# Nanobody substitutions against a Leptospira DUF192 domain-containing protein

Target: MKTRIGILLVLLTLSVCKQAESFPSQTNTPEVLFGSVADRVLKLEIANNPSTRATGLMYRTKLGEDEGMLFVFPRPDYLSFWMKNTLIPLSIGYFSEDMRLLESFDMKPNQTEEVYNARKPAMYALEVNQGWFAKHKIGKDAVLTLERKVSARD

Starting nanobody (numbered sequentially, not by an antibody scheme): QVQLAETGGGLVQPGGARTLSCAASESNIVFGAMGWYRQAPGKPRELVAEILTTGLPVYGDSLKGRFTISRDNAANTVNLQMNNLAPEDTALYYCNAGPHYTSKPYEYWGQGTQVTVSS

Predicted structure:
């Protein structure tokens, strides 16, 4: 990982500042891309490493109508999600390794008594505003398509 | 088994300060949030502060800006600096850590450390 640091930190308030070049952004800059489920386009924030997956949408106060977070795992597994510290009403869709919708759930804000379990191995989880799947009549076997390939970084 | 080890509790005079510290026993687990809850006798447990892996802190409504939370992701530790303590801050303070998603298990709690503010 290449990291470039700006010269600004070397100089105090009265010091001459030098422009620093770019730095790698894989750890702190959210990866965003466009995808679709069936024919419905989404702007997706990607959670494909332990840190971004562990944080999810915690404490977010809004999510645009056709925006979501796509959780990407290194292999199919029986996934479980809950709504601890998650303020927005969400729906989750579990997708197979072949990127087909397996099932979806509506999830209550701040709910930690119930865990929303995938009943089949999933490799992707998509969080959107609650009711998004129903509103767009998106059901089992709907295809998730991304503008570029994404993989788990662990 | 993940264990959360809390330190820094004890007796303090009004107006005093304390730093609570919590360390997770396994450093290879990434917690989406780490933080502190408290429970005074006869009251429900309430959020004091928590902090995301990104460094975003969240404070409970009753703190009046007197507390500061920080975490060290590499060490899996979280610290709570409590200033200008008052008798109303007397409580059992619990460390809490957990992810947004669960693969197993889910949420961890410390045993609690008592902070007592006496006049």
């Amino acid at each position: 990982m290449k990291t470039r640091i700006g010269i600004l930190l070397v100089l105090l308030t009265l010091s001459v500042c030098k422009q620093a070049e770019s730095f790698p952004s894989q750890t702190n800059t959210p990866e965003v891309l466009f995808g679709s489920v069936a024919d419905r386009v989404l702007k997706l924030e990607i959670a494909n490493n332990p840190s971004t997956r562990a944080t999810g949408l915690m404490y977010r106060t809004k999510l645009g109508e056709d925006e979501g977070m796509l959780f990407v795992f290194p292999r199919p597994d029986y996934l479980s999600f809950w709504m601890k510290n998650t303020l927005i009403p969400l729906s989750i869709g579990y997708f197979s390794e072949d990127m087909r919708l397996l099932e979806s759930f509506d999830m209550k804000p701040n709910q930690t008594e119930e865990v929303y379990n995938a009943r089949k191995p999933a490799m992707y989880a998509l969080e959107v505003n609650q009711g998004w799947f129903a509103k767009h009549k998106i059901g089992k076997d709907a295809v998730l398509t991304l503008e570029r390939k994404v993989s788990a970084r662990d | 088994q993940v264990q959360l080890a809390e330190t820094g509790g004890g007796l303090v005079q009004p107006g005093g300060a304390r730093t609570l510290s919590c360390a997770a026993s396994e450093s290879n687990i990434v917690f989406g949030a780490m933080g502190w809850y408290r429970q005074a006798p006869g009251k429900p447990r309430e959020l004091v502060a928590e902090i995301l892996t990104t460094g975003l802190p969240v404070y409970g409504d009753s703190l009046k800006g007197r507390f500061t939370i920080s975490r060290d992701n590499a060490a899996n530790t979280v610290n709570l600096q409590m200033n200008n303590l008052a008798p109303e801050d007397t409580a059992l303070y619990y460390c809490n850590a957990g992810p947004h998603y669960t693969s197993k298990p889910y949420e961890y709690w410390g045993q609690g450390t008592q902070v007592t503010v006496s006049s």

All structures and binding outcomes here were computed, not measured.

## 1. T53N

Predicted binding after T53N improved greatly. The starting nanobody could not be placed reliably on the target. In the mutant, Asn53 in CDR2 hydrogen-bonded to the target's helical Ser51 and Thr55, including the Ser51 backbone. Its amide, which can both donate and accept bonds, probably anchored the loop. This mutant became the template.

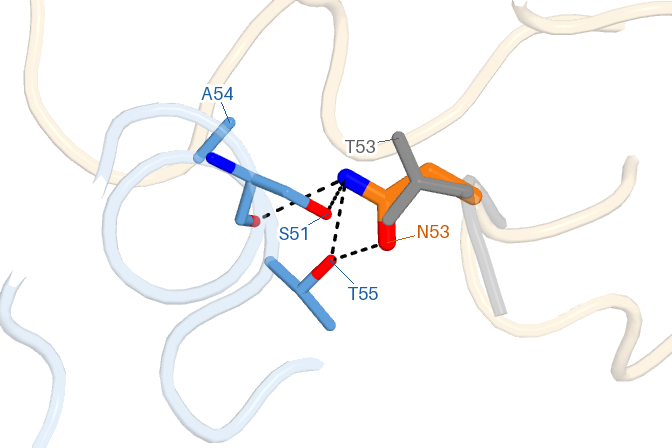
T53N beside target Ser51, Ala54 and Thr55, with the old side chain gray, the new one orange and target residues blue. These views use one predicted model apiece and draw its polar contacts as dashes; the text goes by what most predictions agree on, which may be fewer bonds.

## 2. N28F, H100M, S103G

Together, N28F, H100M and S103G yielded a binder predicted to grip far less firmly than the template. No dependable pose remained. His100 in CDR3 had nestled among target residues including Met58, Phe71 and Phe81, hydrogen-bonding to Thr86 and Glu127. Asn28 in CDR1 and Ser103 in CDR3 had lacked steady contacts. The effects could not be separated, and the template was kept.

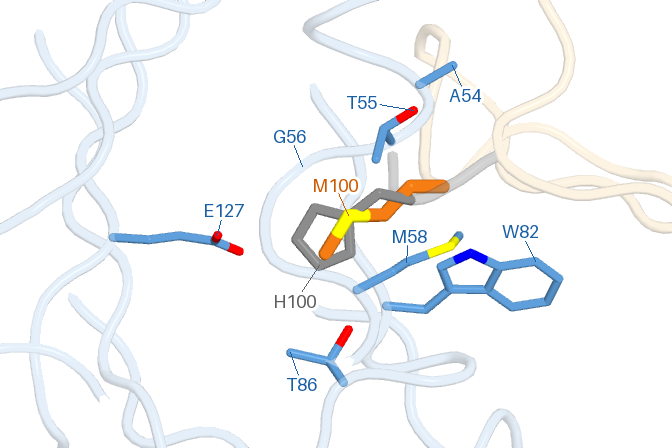
H100M with target Ala54, Met58, Trp82, Thr86 and Glu127.

## 3. P99D, T102I, S103G

The P99D, T102I, S103G mutant was a stronger predicted binder than the template. In CDR3, Ile102 kept threonine's backbone pairing with target Ser80 and extended its packing from Trp82 to Ser80, Phe81 and Val115. Asp99 preserved proline's contacts with target Ala54 and Trp82, while Gly103 stayed unengaged. Added hydrophobic contact may have outweighed losses elsewhere, including binder Val30 against target Pro50, but no substitution was isolated. All three were carried forward.

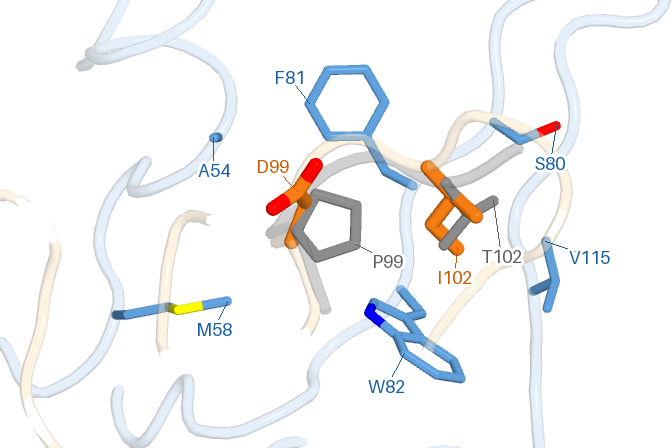
T102I and P99D near target Ala54, Ser80, Phe81, Trp82 and Val115.

## 4. G32T, Y101K

For G32T with Y101K, the computed verdict was a severely impaired binder. Gly32 in CDR1 had grazed target Ala54 and Thr55, and Tyr101 in CDR3 had rested against target Phe73 and Phe81. Crowding by threonine or a charge replacing aromatic packing might explain why the mutant found no reliable placement. Neither was retained.

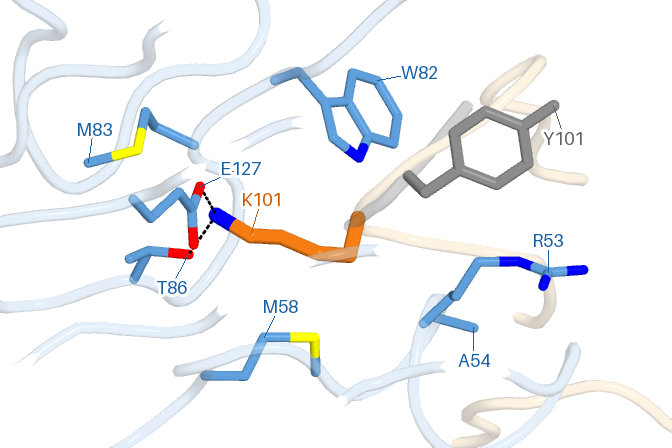
Y101K with target Arg53, Ala54, Met58, Trp82 and Glu127.

## 5. G55W

G55W made the nanobody bind worse in the prediction. Gly55 in CDR2 had no stable target contact, and tryptophan only brushed target Pro24. The contacts did not explain the decline, though the loop may have needed glycine's backbone freedom. Gly55 stayed.

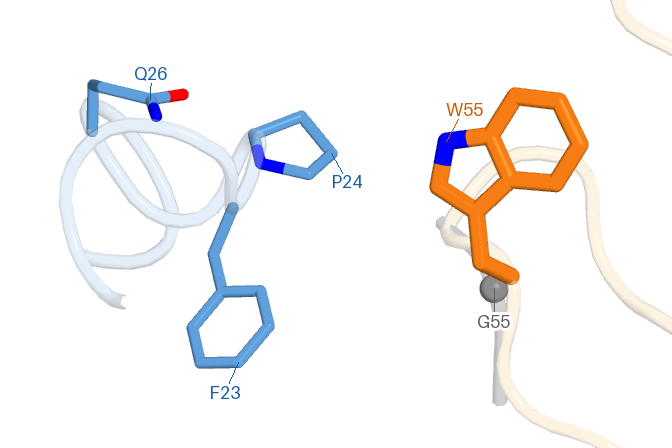
G55W near target Phe23, Pro24 and Gln26.

## 6. L52E, N53I, Y106T

Per the model, L52E, N53I and Y106T together probably impaired recognition severely. In CDR2, Leu52 had leaned against target Met58 and Tyr59, and Asn53 had bonded to Ser51 and Thr55. Tyr106 in CDR3 had covered target Trp82 and Val115. The mutant put a charge on a hydrophobic patch, removed an amide and lost a ring, any of which could explain its uncertain placement. The template stood.

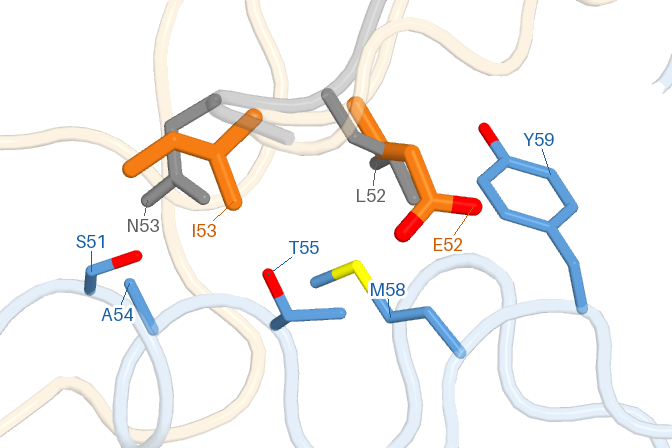
N53I and L52E with target Ser51, Thr55, Met58 and Tyr59.

## 7. D99A, H100M

Predicted binding after D99A and H100M improved greatly. The pose shifted. Ala99 only skimmed target Trp82, and Met100 exchanged histidine's hydrogen bonds for packing against target Ala54 and Phe81. Binder Tyr101 left the target's phenylalanines, and Val30 regained target Pro50. Backbone pairing with target Ser80 passed from Ile102 to Gly103, while binder Lys104 bonded to the target's Tyr78 backbone.

This new CDR3 alignment plausibly drove the gain. H100M had also appeared in mutant 2, so its value apparently depended on the surrounding sequence. Both substitutions entered the template.

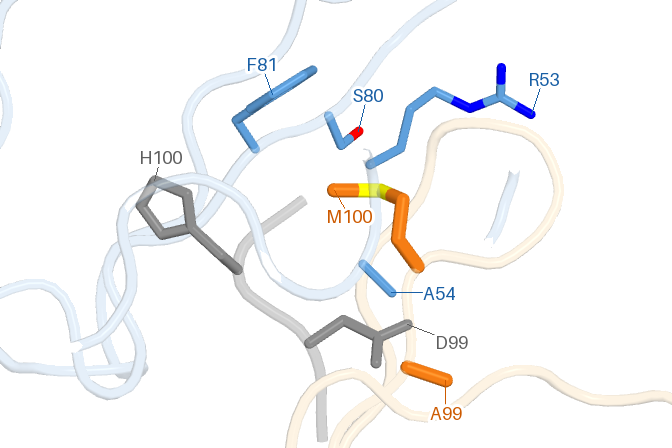
H100M and D99A near target Arg53, Ala54, Ser80 and Phe81, with the old binder overlaid on the new pose.

## 8. A99L

A99L yielded a binder expected to grip much less firmly. Whereas alanine had hardly touched the target, Leu99 met target Ala54 and formed a backbone hydrogen bond to Trp82, as proline and aspartate once had. The pose moved, returning binder Tyr101 to target Phe73 but breaking the Gly103 and Lys104 hydrogen bonds and Pro105's contact with target Ser80. A small residue at 99 seemed to favor the newer alignment, and alanine was kept.

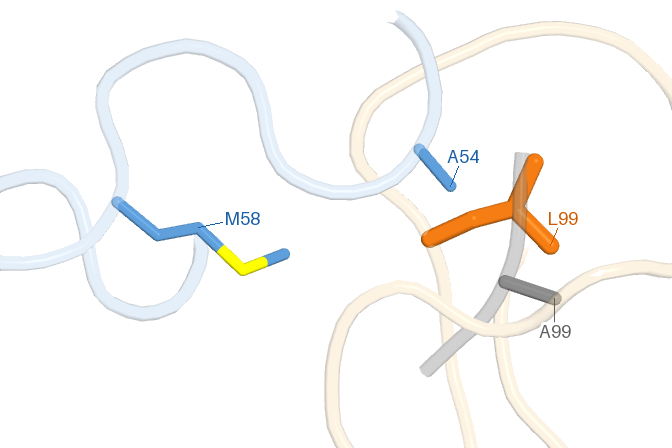
A99L beside target Ala54 and Met58.

## 9. M100I

The M100I mutant was a weaker predicted binder than the template. Ile100 gave up methionine's contact with target Phe81, instead meeting Met58 and Trp82 and pairing with the Ala54 backbone. Binder Ala99 gained contacts, but Gly103 and Lys104 again lost their bonds to target Ser80 and Tyr78. Flexible, unbranched methionine probably suited this alignment better, and it remained.

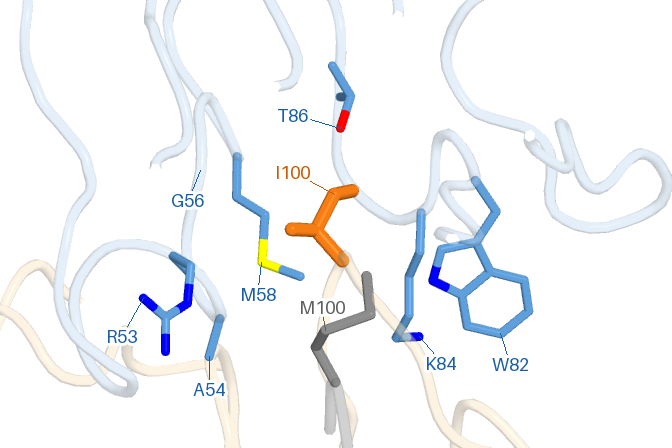
M100I among target Ala54, Met58 and Trp82, with the old binder overlaid on the new pose.

## 10. Y101I, I102M

For Y101I with I102M, the computed verdict was an improved binder. Position 101 had no persistent contact before or after, and position 102 still only grazed target Asp77. Neighboring Met100 traded target Ala54 for Phe73, suggesting an indirect benefit from a better seat against the aromatic rings. Both substitutions were carried forward.

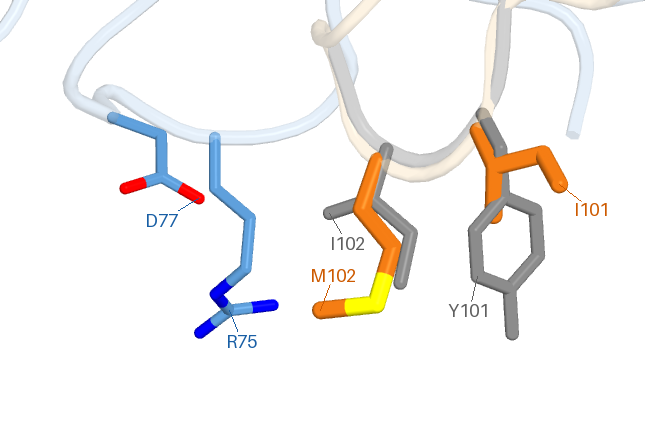
I102M and Y101I near target Arg75 and Asp77.

## 11. G103L

G103L made the nanobody bind worse in the model. Leucine reached target Phe73 and Asp77 but forfeited glycine's backbone pairing with Ser80. Binder Met100 lost both target phenylalanines, and Lys104 lost its bond to Tyr78. The added bulk likely displaced CDR3, so glycine was retained.

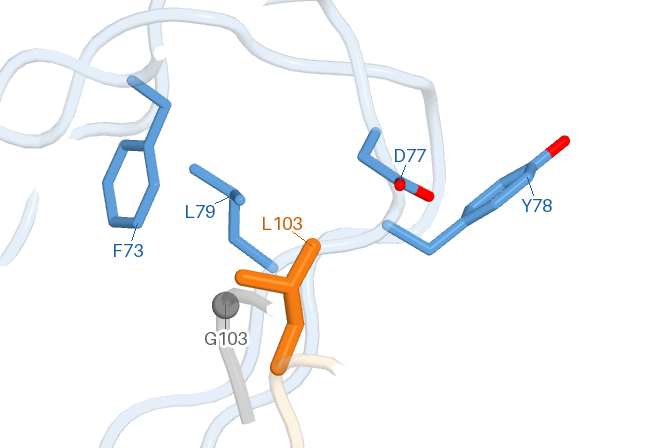
G103L with target Phe73, Asp77, Tyr78 and Leu79.

## 12. V30P

Per the model, V30P probably left recognition intact. Proline in CDR1 sat against target Pro50 and Ser51 as valine had, suggesting that either compact nonpolar residue sufficed. Binder Asn53 lost a hydrogen bond to Ser51 without evident cost. The template kept Val30.

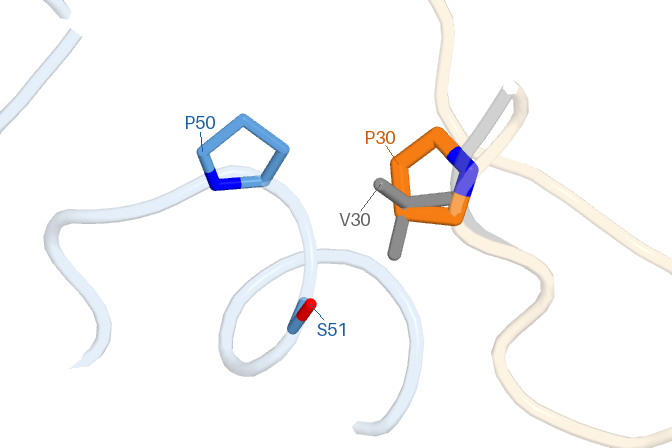
V30P against target Pro50 and Ser51.

## 13. E107D

Predicted binding after E107D remained comparable. Aspartate in CDR3 preserved glutamate's salt bridge with target Lys84 and its contact with Trp82, so charge appeared to matter more than length. Binder Glu50 gained packing against target Tyr59 without clear benefit. Glu107 stayed.

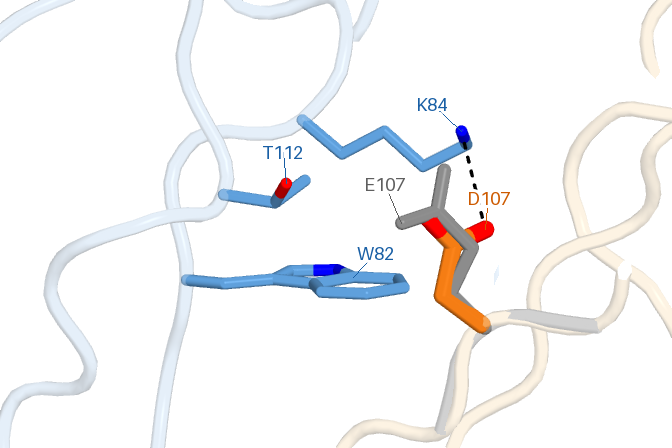
E107D with target Trp82, Lys84 and Thr112.

## 14. E50Y, L52I, T54A

Combining E50Y, L52I and T54A in CDR2 yielded a far looser predicted grip. Glu50 had hydrogen-bonded to target Tyr59 and Asn85, whereas tyrosine lay against them and bonded to Lys84. Ile52 touched target Thr55 instead of Met58 and Tyr59, and Ala54 lost threonine's faint contact with Thr55. New contacts elsewhere apparently could not compensate for the disrupted hold around Tyr59, though no single cause was established. None was adopted.

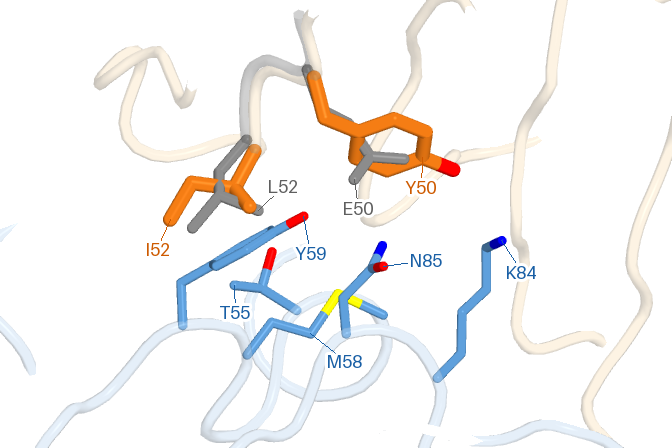
E50Y and L52I with target Thr55, Met58, Tyr59, Lys84 and Asn85.

## 15. N53T, E107I

The N53T, E107I mutant was predicted to be a much weaker binder than the template. It removed the amide that bonded to target Ser51 and Thr55 and the charge that paired with Lys84, and could not be placed reliably. Reverting to Thr53 was a likely contributor given mutant 1, but Ile107 was never tested alone. The template was unchanged.

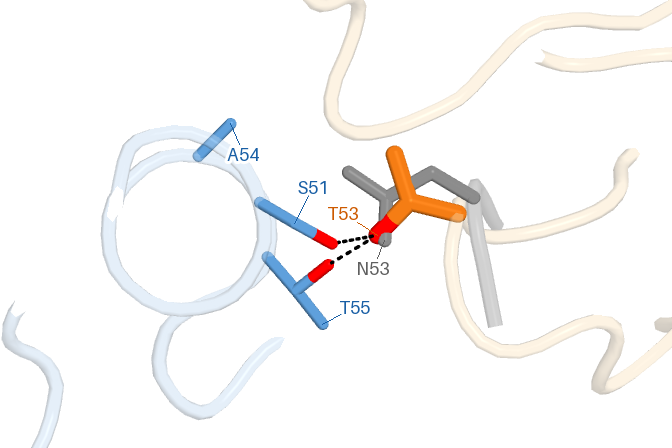
N53T beside target Ser51, Ala54 and Thr55.

## What the predictions favored

The best design was mutant 10, with a confidently modelled interface and far better predicted binding than the start. It carried T53N, P99A, H100M, Y101I, T102M and S103G.

Final sequence: QVQLAETGGGLVQPGGARTLSCAASESNIVFGAMGWYRQAPGKPRELVAEILNTGLPVYGDSLKGRFTISRDNAANTVNLQMNNLAPEDTALYYCNAGAMIMGKPYEYWGQGTQVTVSS

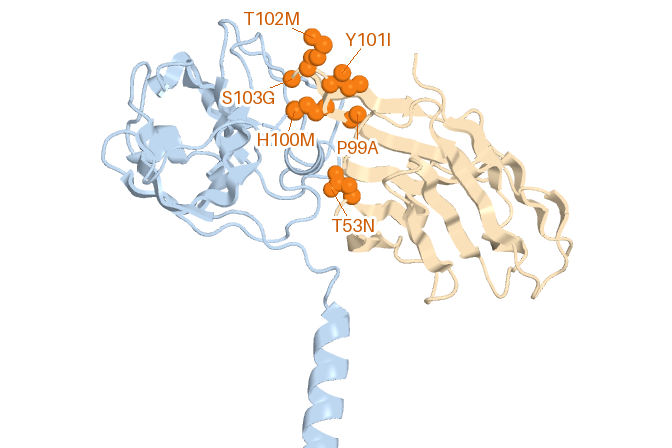
The final complex, with the target pale blue, the binder pale orange and side chains differing from the start as orange spheres.

At the target's helix, the predictions favored binder Asn53 bonding to Ser51 and Thr55, with valine or proline at 30 against Pro50. Around target Tyr59, the best design used hydrophobic Leu52 and Val58, plus Glu50, which also bonded to target Asn85.

In CDR3, they favored a small residue at 99, flexible methionine at 100 against target Phe73 and Phe81, and glycine at 103 pairing with the Ser80 backbone. Binder Lys104 bonded to the target's Tyr78 backbone, and Pro105 lay against Ser80 and Trp82. Target Lys84 took a hydrogen bond from Asn96 and a salt bridge from either acidic residue at 107.

The predictions disfavored bulk at binder positions 55, 99 and 103, isoleucine at 100, and combinations that replaced Leu52 or Asn53. Once CDR3 had aligned with target Tyr78 and Ser80, extra packing never made up for losing those hydrogen bonds.